A binder for this site on the non-heme iron oxygenase ferredoxin subunit of a Candidatus Bathyarchaeota archaeon faces a mixed chemical problem. Acidic side chains, which are costly to strip of water, lie among aromatic rings, leucines and prolines, mostly on loops. The effects described here come from predicted structures and may not reflect real binding.

Target sequence: MDAGVSLESGLIRVADTSEIAVGKTKKVTAGDIEVLVANVDGNFYALDSLCTHYGGDLSEGKLEGNILTCPIHGAKFDVTNGNVVSPPTEPLDRPEIENLPTYPLKIENHGIFIKIL

Starting binder, 92 residues: SVAELEREFFRIMAEFFGLLARAMEENAGNEEAMTKLRTAQRRQSNVLKHYLEQIAPKPYTEEQKEILMRDAIKHARETLERLRRIIEEFSQ

The predicted pose of the binder on its target:
């Protein structure tokens, strides 16, 4: 099978929309990186899967609405744009961290395609 | 002491990156293994980057630095153990 590579340059098929229920995330491989795909009320978003603090696996975090909480030190991100909403709160508070990288995403025939830039 | 904790932190980093380099060489061409190895690399690099940018240069008290360093060491060790499991998974 075509291992997620589309006919268009830069688009990689990573999942079917049916694989990711509303309010859930799925970690997928796109090229040589791991990407997190989130379903927020039927809208799909793609972000780096690693928290920008200590590289915590965001697929193990909690998604509440559009806010994803890293399971390690509680950093919160808005999955619709990657922005930091709240810095880590442990073990001491408020170190500076970077926003999550995001990736363009396209839905075609129930396939989720991500463009790696 | 902070100095003792920093020595332990860098001992863990040295072991990690040494094992990583060997594992990447031995698993070149195994896409699944390389993806997992690169992910472990990125995690440990984030821990190291955080120390270099947000712990070491900041005017924390000795007590605060000890708290931060113990946390950094905990996560550096966890990532080292994760790397060892990856190596064992693909050594068969």
């Amino acid at each position: 099978m075509d291992a997620g590579v589309s006919l268009e340059s830069g688009l990689i098929r990573v999942a079917d929309t049916s694989e990711i229920a509303v309010g859930k995330t799925k970690k997928v491989t796109a090229g040589d990186i791991e990407v997190l795909v989130a379903n927020v009320d039927g809208n799909f978003y793609a972000l780096d899967s690693l928290c920008t603090h200590y590289g915590g696996d965001l697929s193990e975090g909690k998604l509440e609405g559009n806010i994803l909480t890293c399971p390690i030190h509680g950093a919160k991100f808005d999955v619709t744009n990657g922005n930091v909403v709240s810095p880590p709160t442990e073990p001491l508070d408020r170190p500076e961290i970077e926003n999550l990288p995001t990736y363009p995403l396209k839905i075609e025939n129930h396939g989720i395609f991500i463009k790696i830039l | 002491s902070v100095a003792e904790l920093e020595r332990e932190f860098f001992r863990i980093m040295a072991e990690f990156f040494g094992l990583l380099a060997r594992a990447m060489e031995e698993n070149a061409g195994n896409e699944e293994a390389m993806t997992k190895l690169r992910t472990a690399q990125r995690r440990q690099s984030n821990v190291l980057k955080h120390y270099l940018e947000q712990i070491a240069p900041k005017p924390y008290t000795e007590e605060q630095k000890e708290i931060l360093m113990r946390d950094a060491i905990k996560h550096a060790r966890e990532t080292l153990e994760r790397l060892r499991r990856i190596i064992e998974e693909f050594s068969q």

The binder meets the target with helices 2 and 3. Each mutant is compared with the template, the best design up to that point. Target residues are labelled as such, and all others belong to the binder.

For R42E/K49H, predicted binding is far lower. In the template, these helix 2 residues form salt bridges, R42 with target D48 and K49 with target E98. The mutant has no reliable docked structure, plausibly because glutamate brings like charge toward the aspartate while histidine is shorter than lysine and mostly neutral.

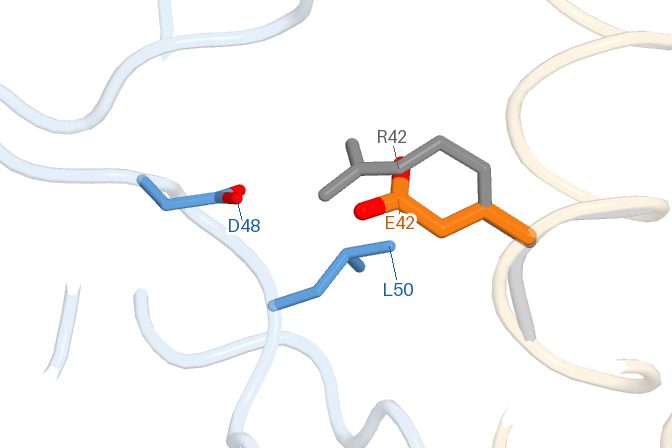
R42E, laid onto the template's pose, beside target D48 and L50, with the old side chain gray, the new one orange and target residues blue. Throughout, dashed lines are the polar contacts of just the one model drawn; a bond that most other predictions lack is treated as absent in the text.

A14R/R43K/H50Y gives a worse predicted binder. Position 14, on helix 1, makes no lasting contact either way. On helix 2, K43 still touches target L50 but lacks the arginine's contact with target G55 and salt bridge to target D57. Y50 keeps the histidine's neighbors, target H53, Y54 and P95. N46 also loses its hydrogen bond to the backbone of target C51, so lost polar contacts may explain the decline.

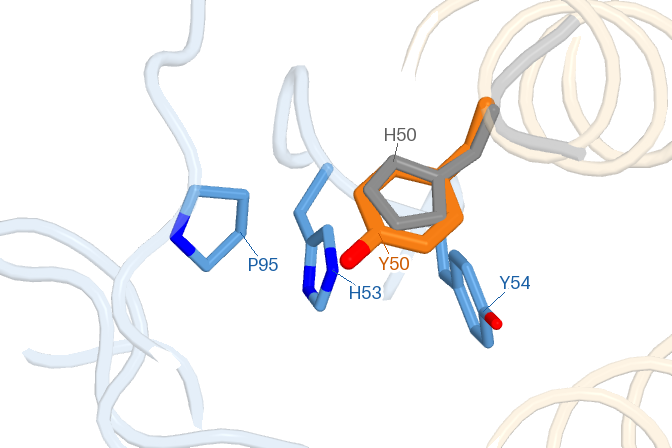
H50Y with target H53, Y54 and P95.

With T35R/N46Y, the modelled interaction is greatly reinforced. On helix 2, position 35 shifts from target E34 to target T29 and D32, and T39 loses its hydrogen bond to target E34. Y46 gives up the backbone hydrogen bond to target C51 but lies against target L50 and T52 as well as Y54 and G55. A broad ring covering this loop is a plausible source of the gain, although R35 may share the credit. This mutant becomes the template.

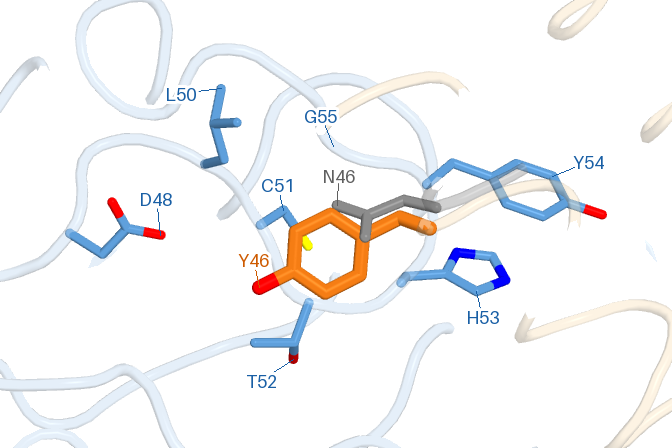
N46Y with target D48 and the stretch from L50 to G55.

Predicted binding under R35N/Q64W is severely impaired. The short N35 only grazes target T29, G31 and D32, and E31 now lies near the like-charged target D32. On helix 3, W64 touches target L92 as glutamine did, but I67 leaves target P91 and L68 shifts from target L92 to D93. The bulky indole may displace its neighbors.

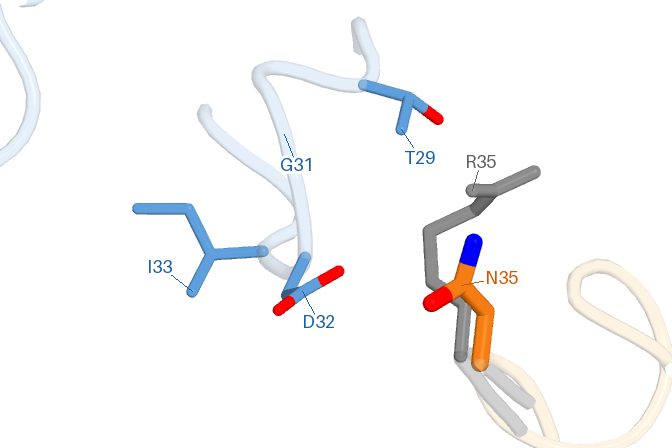
R35N with target T29, G31, D32 and I33.

Relative to the template, R42Q/Q54E is predicted to disfavor complex formation. Q42 still touches target L50, but the salt bridge to target D48 becomes a neutral hydrogen bond. At position 54 of helix 2, glutamate rests on target P95 and loses the glutamine's hydrogen bond to the backbone of target E96. Both substitutions make the binder more negative, which probably suits this acidic surface poorly.

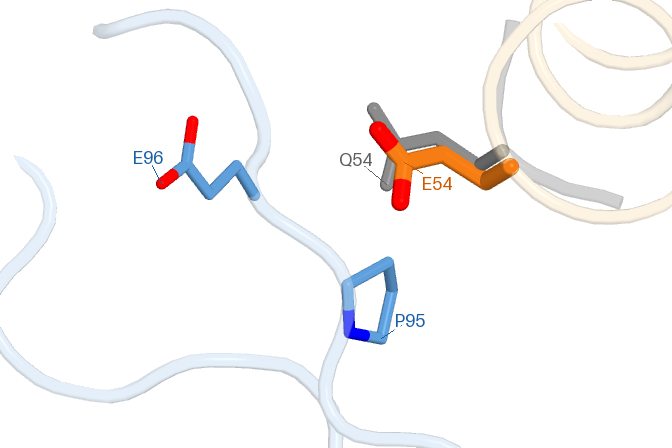
Q54E with target P95 and E96.

The sequence containing R35F/H75L is expected to bind much more loosely. F35 adds target I33 and E34 to the arginine's contacts, while T39 comes away from target L50. On helix 3, L75 touches target Y54 and H73 just as histidine did. The contacts explain little, although placing nonpolar groups against polar ones may carry a cost.

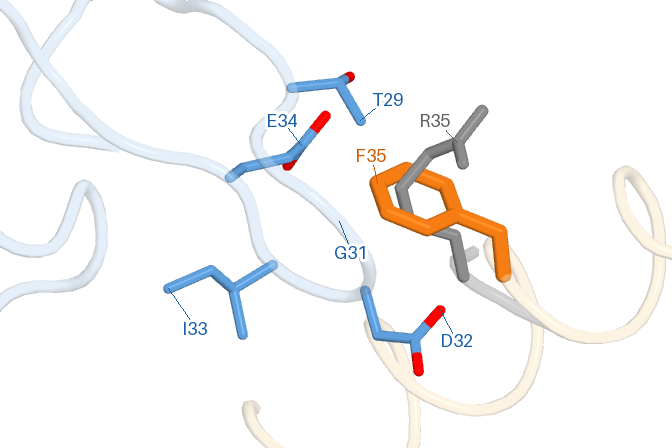
R35F with target T29 and G31 to E34.

For R43L/K49Y, computed binding is much lower. L43 preserves the packing on target L50 and G55, but Y49 finds no stable partner in place of the lysine's salt bridge to target E98. R35 trades target T29 for a salt bridge to target E34, and T39 leaves target L50. The new ion pair apparently cannot offset these losses.

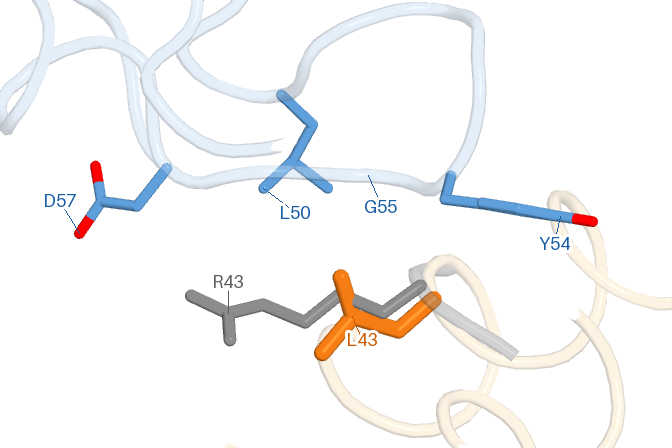
R43L with target L50, Y54, G55 and D57.

L68A/D71S/A72G yields a worse binder in the prediction. All three substitutions shrink side chains on helix 3. A68 only brushes target P91 and L92, where leucine packed, and S71 keeps target P91 but loses the aspartate's hydrogen bond to target H73. Position 72 remains marginal to target Y54. R35 and I67 also lose contacts, suggesting a less filled interface, and glycine may destabilize the helix.

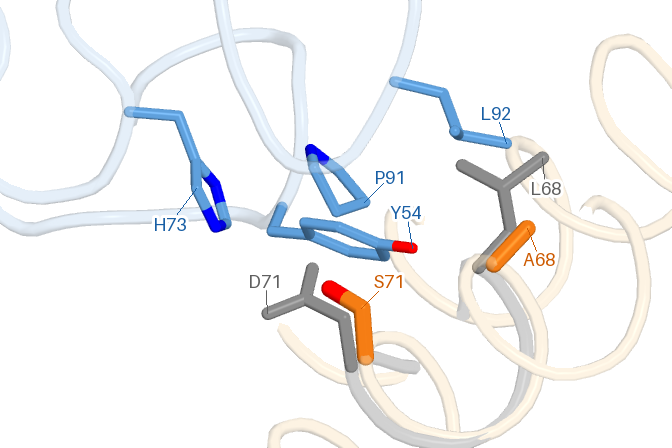
D71S and L68A with target Y54, H73, P91 and L92.

With R35V/S45Q/H75Q, the predicted interaction is reinforced. The compact V35 touches target E34 in addition to T29 and D32. Q45, on helix 2, stays clear of the target as serine did, though glutamine generally favors a helix more. Q75 retains the contacts with target Y54 and H73, and I67 gains target L92. These modest changes single out no cause, and all three substitutions enter the template.

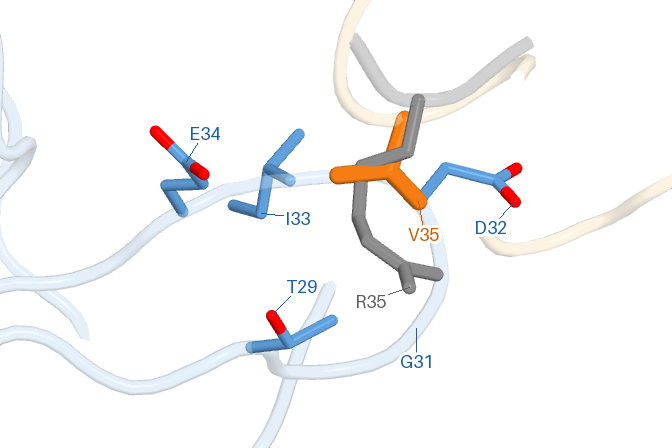
R35V with target T29 and G31 to E34.

Modelled binding under Y46E/Q54L is heavily impaired. E46 keeps target Y54 and G55 but no longer covers target L50 and T52, and L54 loses the glutamine's contact with target P95. A new salt bridge from R82, on helix 3, to target E60 does not rescue the design. The result fits the idea that position 46 benefits from an aromatic ring.

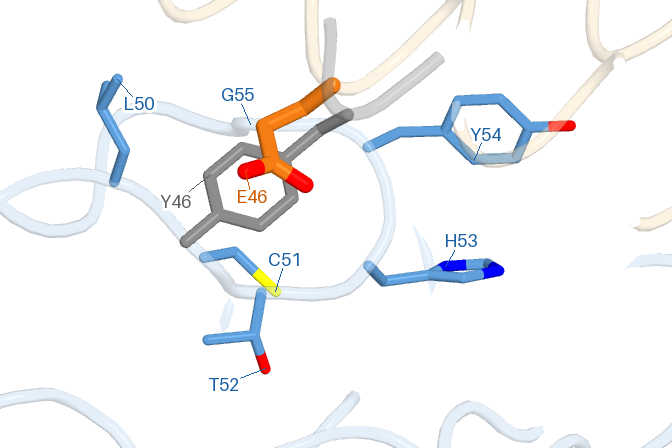
Y46E with target L50 to G55.

Compared with the template, R38E/Q54A/Q64Y strongly disfavors the predicted complex. Charge reversal at position 38 of helix 2 removes a salt bridge to target D32, A54 falls short of target P95, and K49 loses its salt bridge to target E98. Y64 keeps target L92 and adds a hydrogen bond to the backbone of target D93, as does H50 to that of target H53. The lost charge pairs probably outweigh these additions.

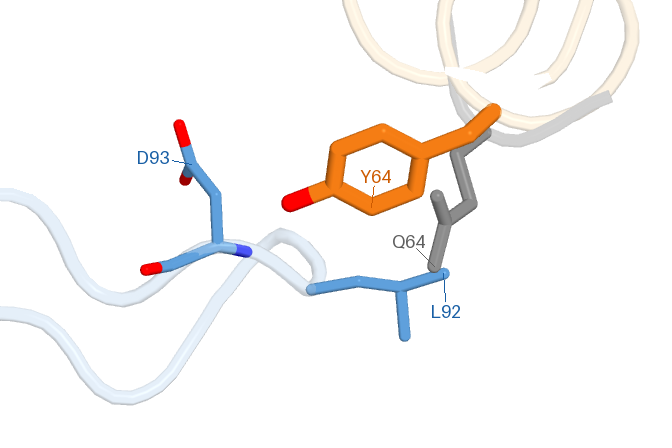
Q64Y with target L92 and D93.

The sequence containing V35R/H50Y is predicted to bind far more loosely. R35 exchanges contact with target D32 for a salt bridge to target E34, while Y50 keeps the histidine's packing and adds a hydrogen bond to target D93. These contacts do not account for the loss. Since an earlier template carried R35 and both H50Y mutants decline, the tyrosine is the likelier suspect.

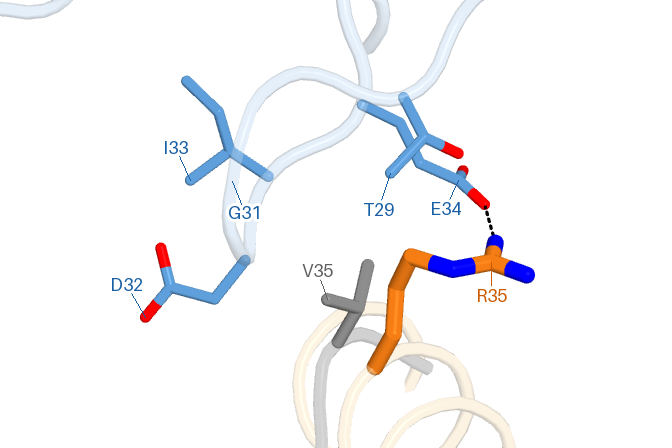
V35R with target T29 and G31 to E34.

For D71L/Q75K, expected binding is far lower. Leucine cannot make the aspartate's hydrogen bond to target H73 and only skims target Y54 and P91, while K75 keeps target Y54 but leaves H73. Y46 and L68 also lose packing, despite new polar links from H50 to target E90 and from K58 to target D93. The hold on target H73 may help seat both helices.

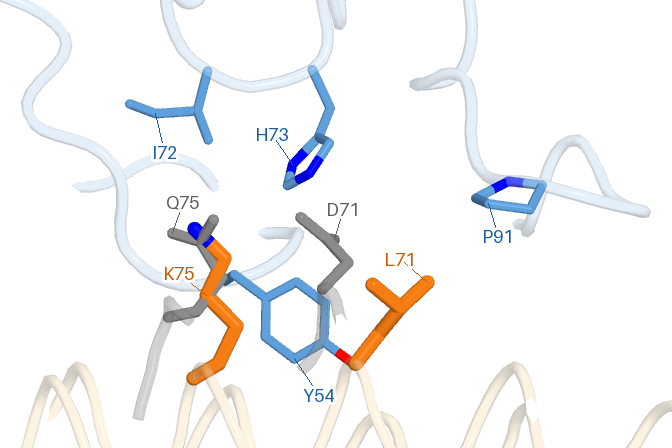
D71L and Q75K with target Y54, I72, H73 and P91.

V47L/Q54F/L68R makes a much worse predicted binder. On helix 2, L47 touches target Y54 as valine did, and F54 leaves target P95, scarcely reaching E96. R68 abandons target P91 for a salt bridge to target D93. Q64 and Q75 lose target L92 and H73, respectively, while D71 gains a hydrogen bond to target Y54 and R82 pairs with target E60. Added polar contacts seem a poor exchange for the packing of helix 3.

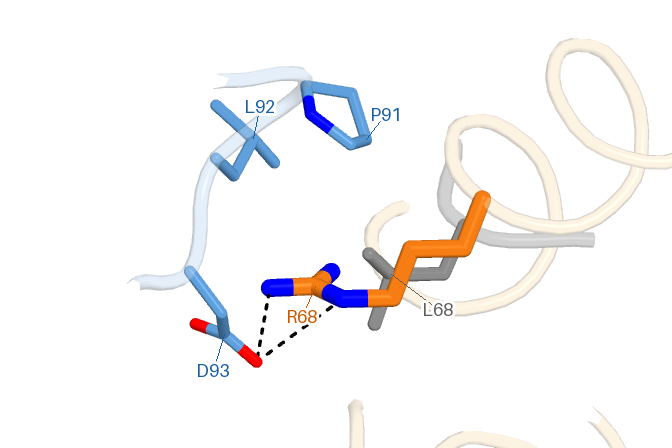
L68R with target P91, L92 and D93.

With R42T/H50N/Q64L, the computed interaction is severely undermined. No trustworthy arrangement of the complex emerges, so the new contacts are unknown. The substitutions remove the arginine paired with target D48, the ring against target H53, Y54 and P95, and the glutamine on target L92. Every mutant replacing R42 has declined, which suggests, without isolating it, that its charge matters.

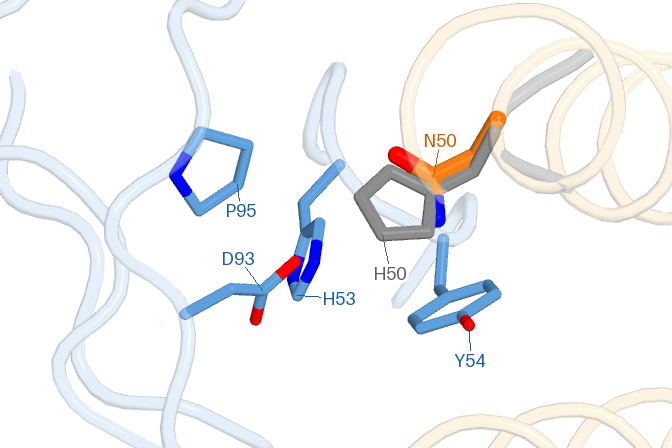
H50N, laid onto the template's pose, with target H53, Y54, D93 and P95.

Predicted binding under R38M/Y60L/L68F is impaired. M38 touches target D32 but cannot form the arginine's salt bridge, and L60, in a loop, loses the tyrosine's contact with target D93. F68 keeps target P91 and L92 and extends to R94, so the losses at positions 38 and 60 are the more evident explanation.

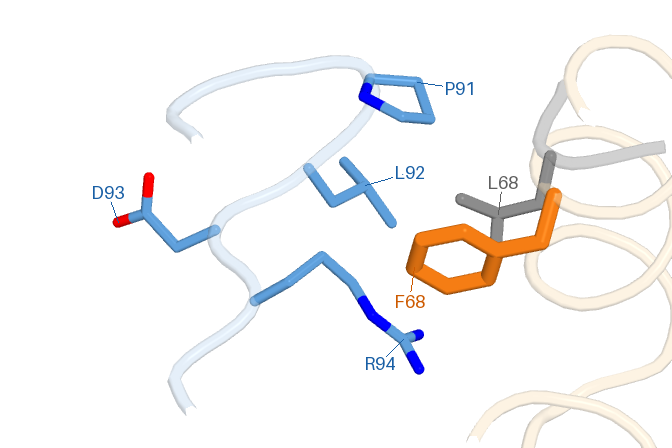
L68F with target P91 to R94.

Relative to the template, R43L/Y46K is expected to disfavor complex formation strongly. L43 gains target L50 but loses the arginine's hydrogen bond to the backbone of target G55. K46 reaches target L50, Y54 and G55 but not T52, and V35 and T39 lose packing. A flexible lysine probably cannot reproduce the flat surface of tyrosine.

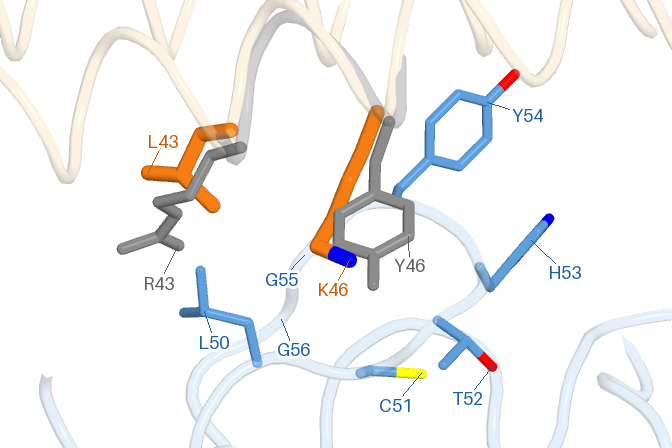
Y46K and R43L with target L50 to G56.

The sequence containing Q54N/R82Q is predicted to bind more tightly. The shorter N54 only grazes target P95, and position 82 has no persistent contact as either arginine or glutamine. The contacts leave the gain unexplained, and they caution against blaming earlier declines on lost packing at position 54. Both substitutions are carried forward.

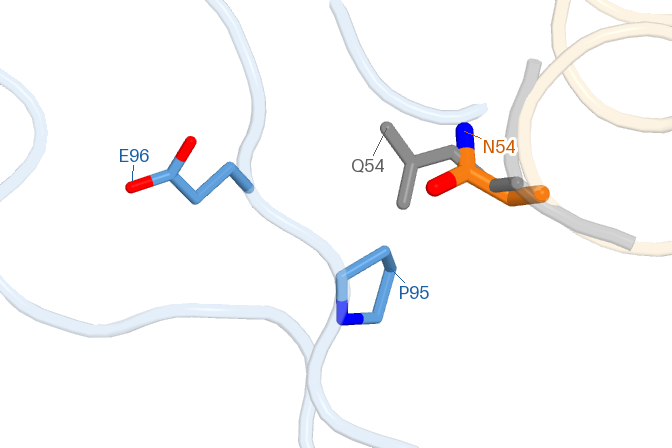
Q54N with target P95 and E96.

For D71G/Q75K, modelled binding is much lower. Glycine removes the hydrogen bond to target H73 and the packing on target P91, and K75 again touches only target Y54. H50 leaves target H53 and L68 leaves target P91, although R43 and H50 gain hydrogen bonds to target G55 and E90, respectively. As with D71L/Q75K, releasing target H73 seems to unsettle the wider interface.

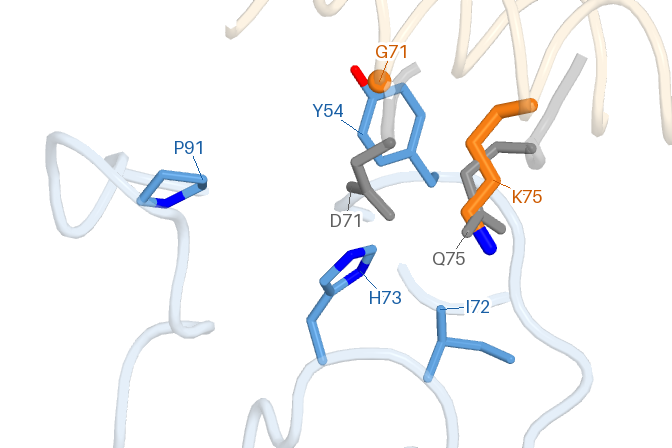
Q75K and D71G with target Y54, I72, H73 and P91.

The best design overall is therefore the Q54N/R82Q mutant, which differs from the start by T35V/S45Q/N46Y/Q54N/H75Q/R82Q. Its predicted binding is far better, and its interface is modelled with confidence.

Final sequence: SVAELEREFFRIMAEFFGLLARAMEENAGNEEAMVKLRTAQRRQQYVLKHYLENIAPKPYTEEQKEILMRDAIKQARETLEQLRRIIEEFSQ

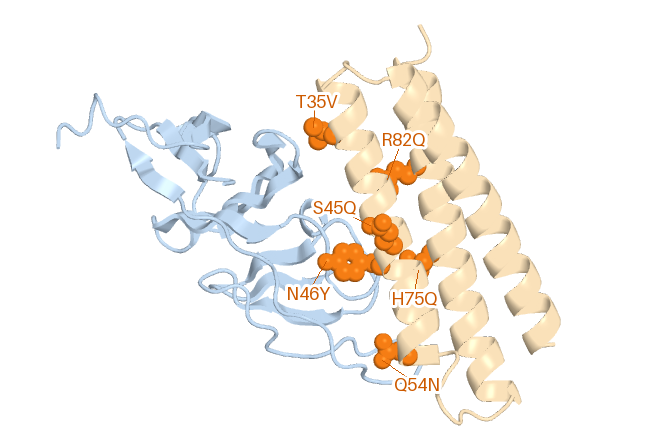
The final complex, with the target pale blue, the binder pale orange and side chains that differ from the start as orange spheres.

For this target, the predictions favor a packed center bordered by matched charges, although the substitutions came in groups and each preference is an inference. On helix 2, they favor long cationic side chains at positions 38, 42 and 49, facing target D32, D48 and E98, and an aromatic tyrosine at 46 across target L50, T52, Y54 and G55. Around these sit a compact V35 on target T29, D32 and E34, T39 hydrogen bonded to target E34, R43 on target G55, V47 on target Y54, and H50 against target H53, Y54 and P95.

On helix 3, they favor Q64 on target L92, an aliphatic L68 on target P91 and L92, an aspartate at 71 to hydrogen bond with target H73, and a neutral, polar glutamine at 75 against target Y54 and H73. They disfavor removing or reversing the paired positive charges, replacing the ring at 46 with a charged chain, enlarging positions 50 or 64, shrinking 68 or 71, and placing lysine at 75. An extra salt bridge or hydrogen bond gives no assurance of better predicted binding, especially when established packing is lost with it.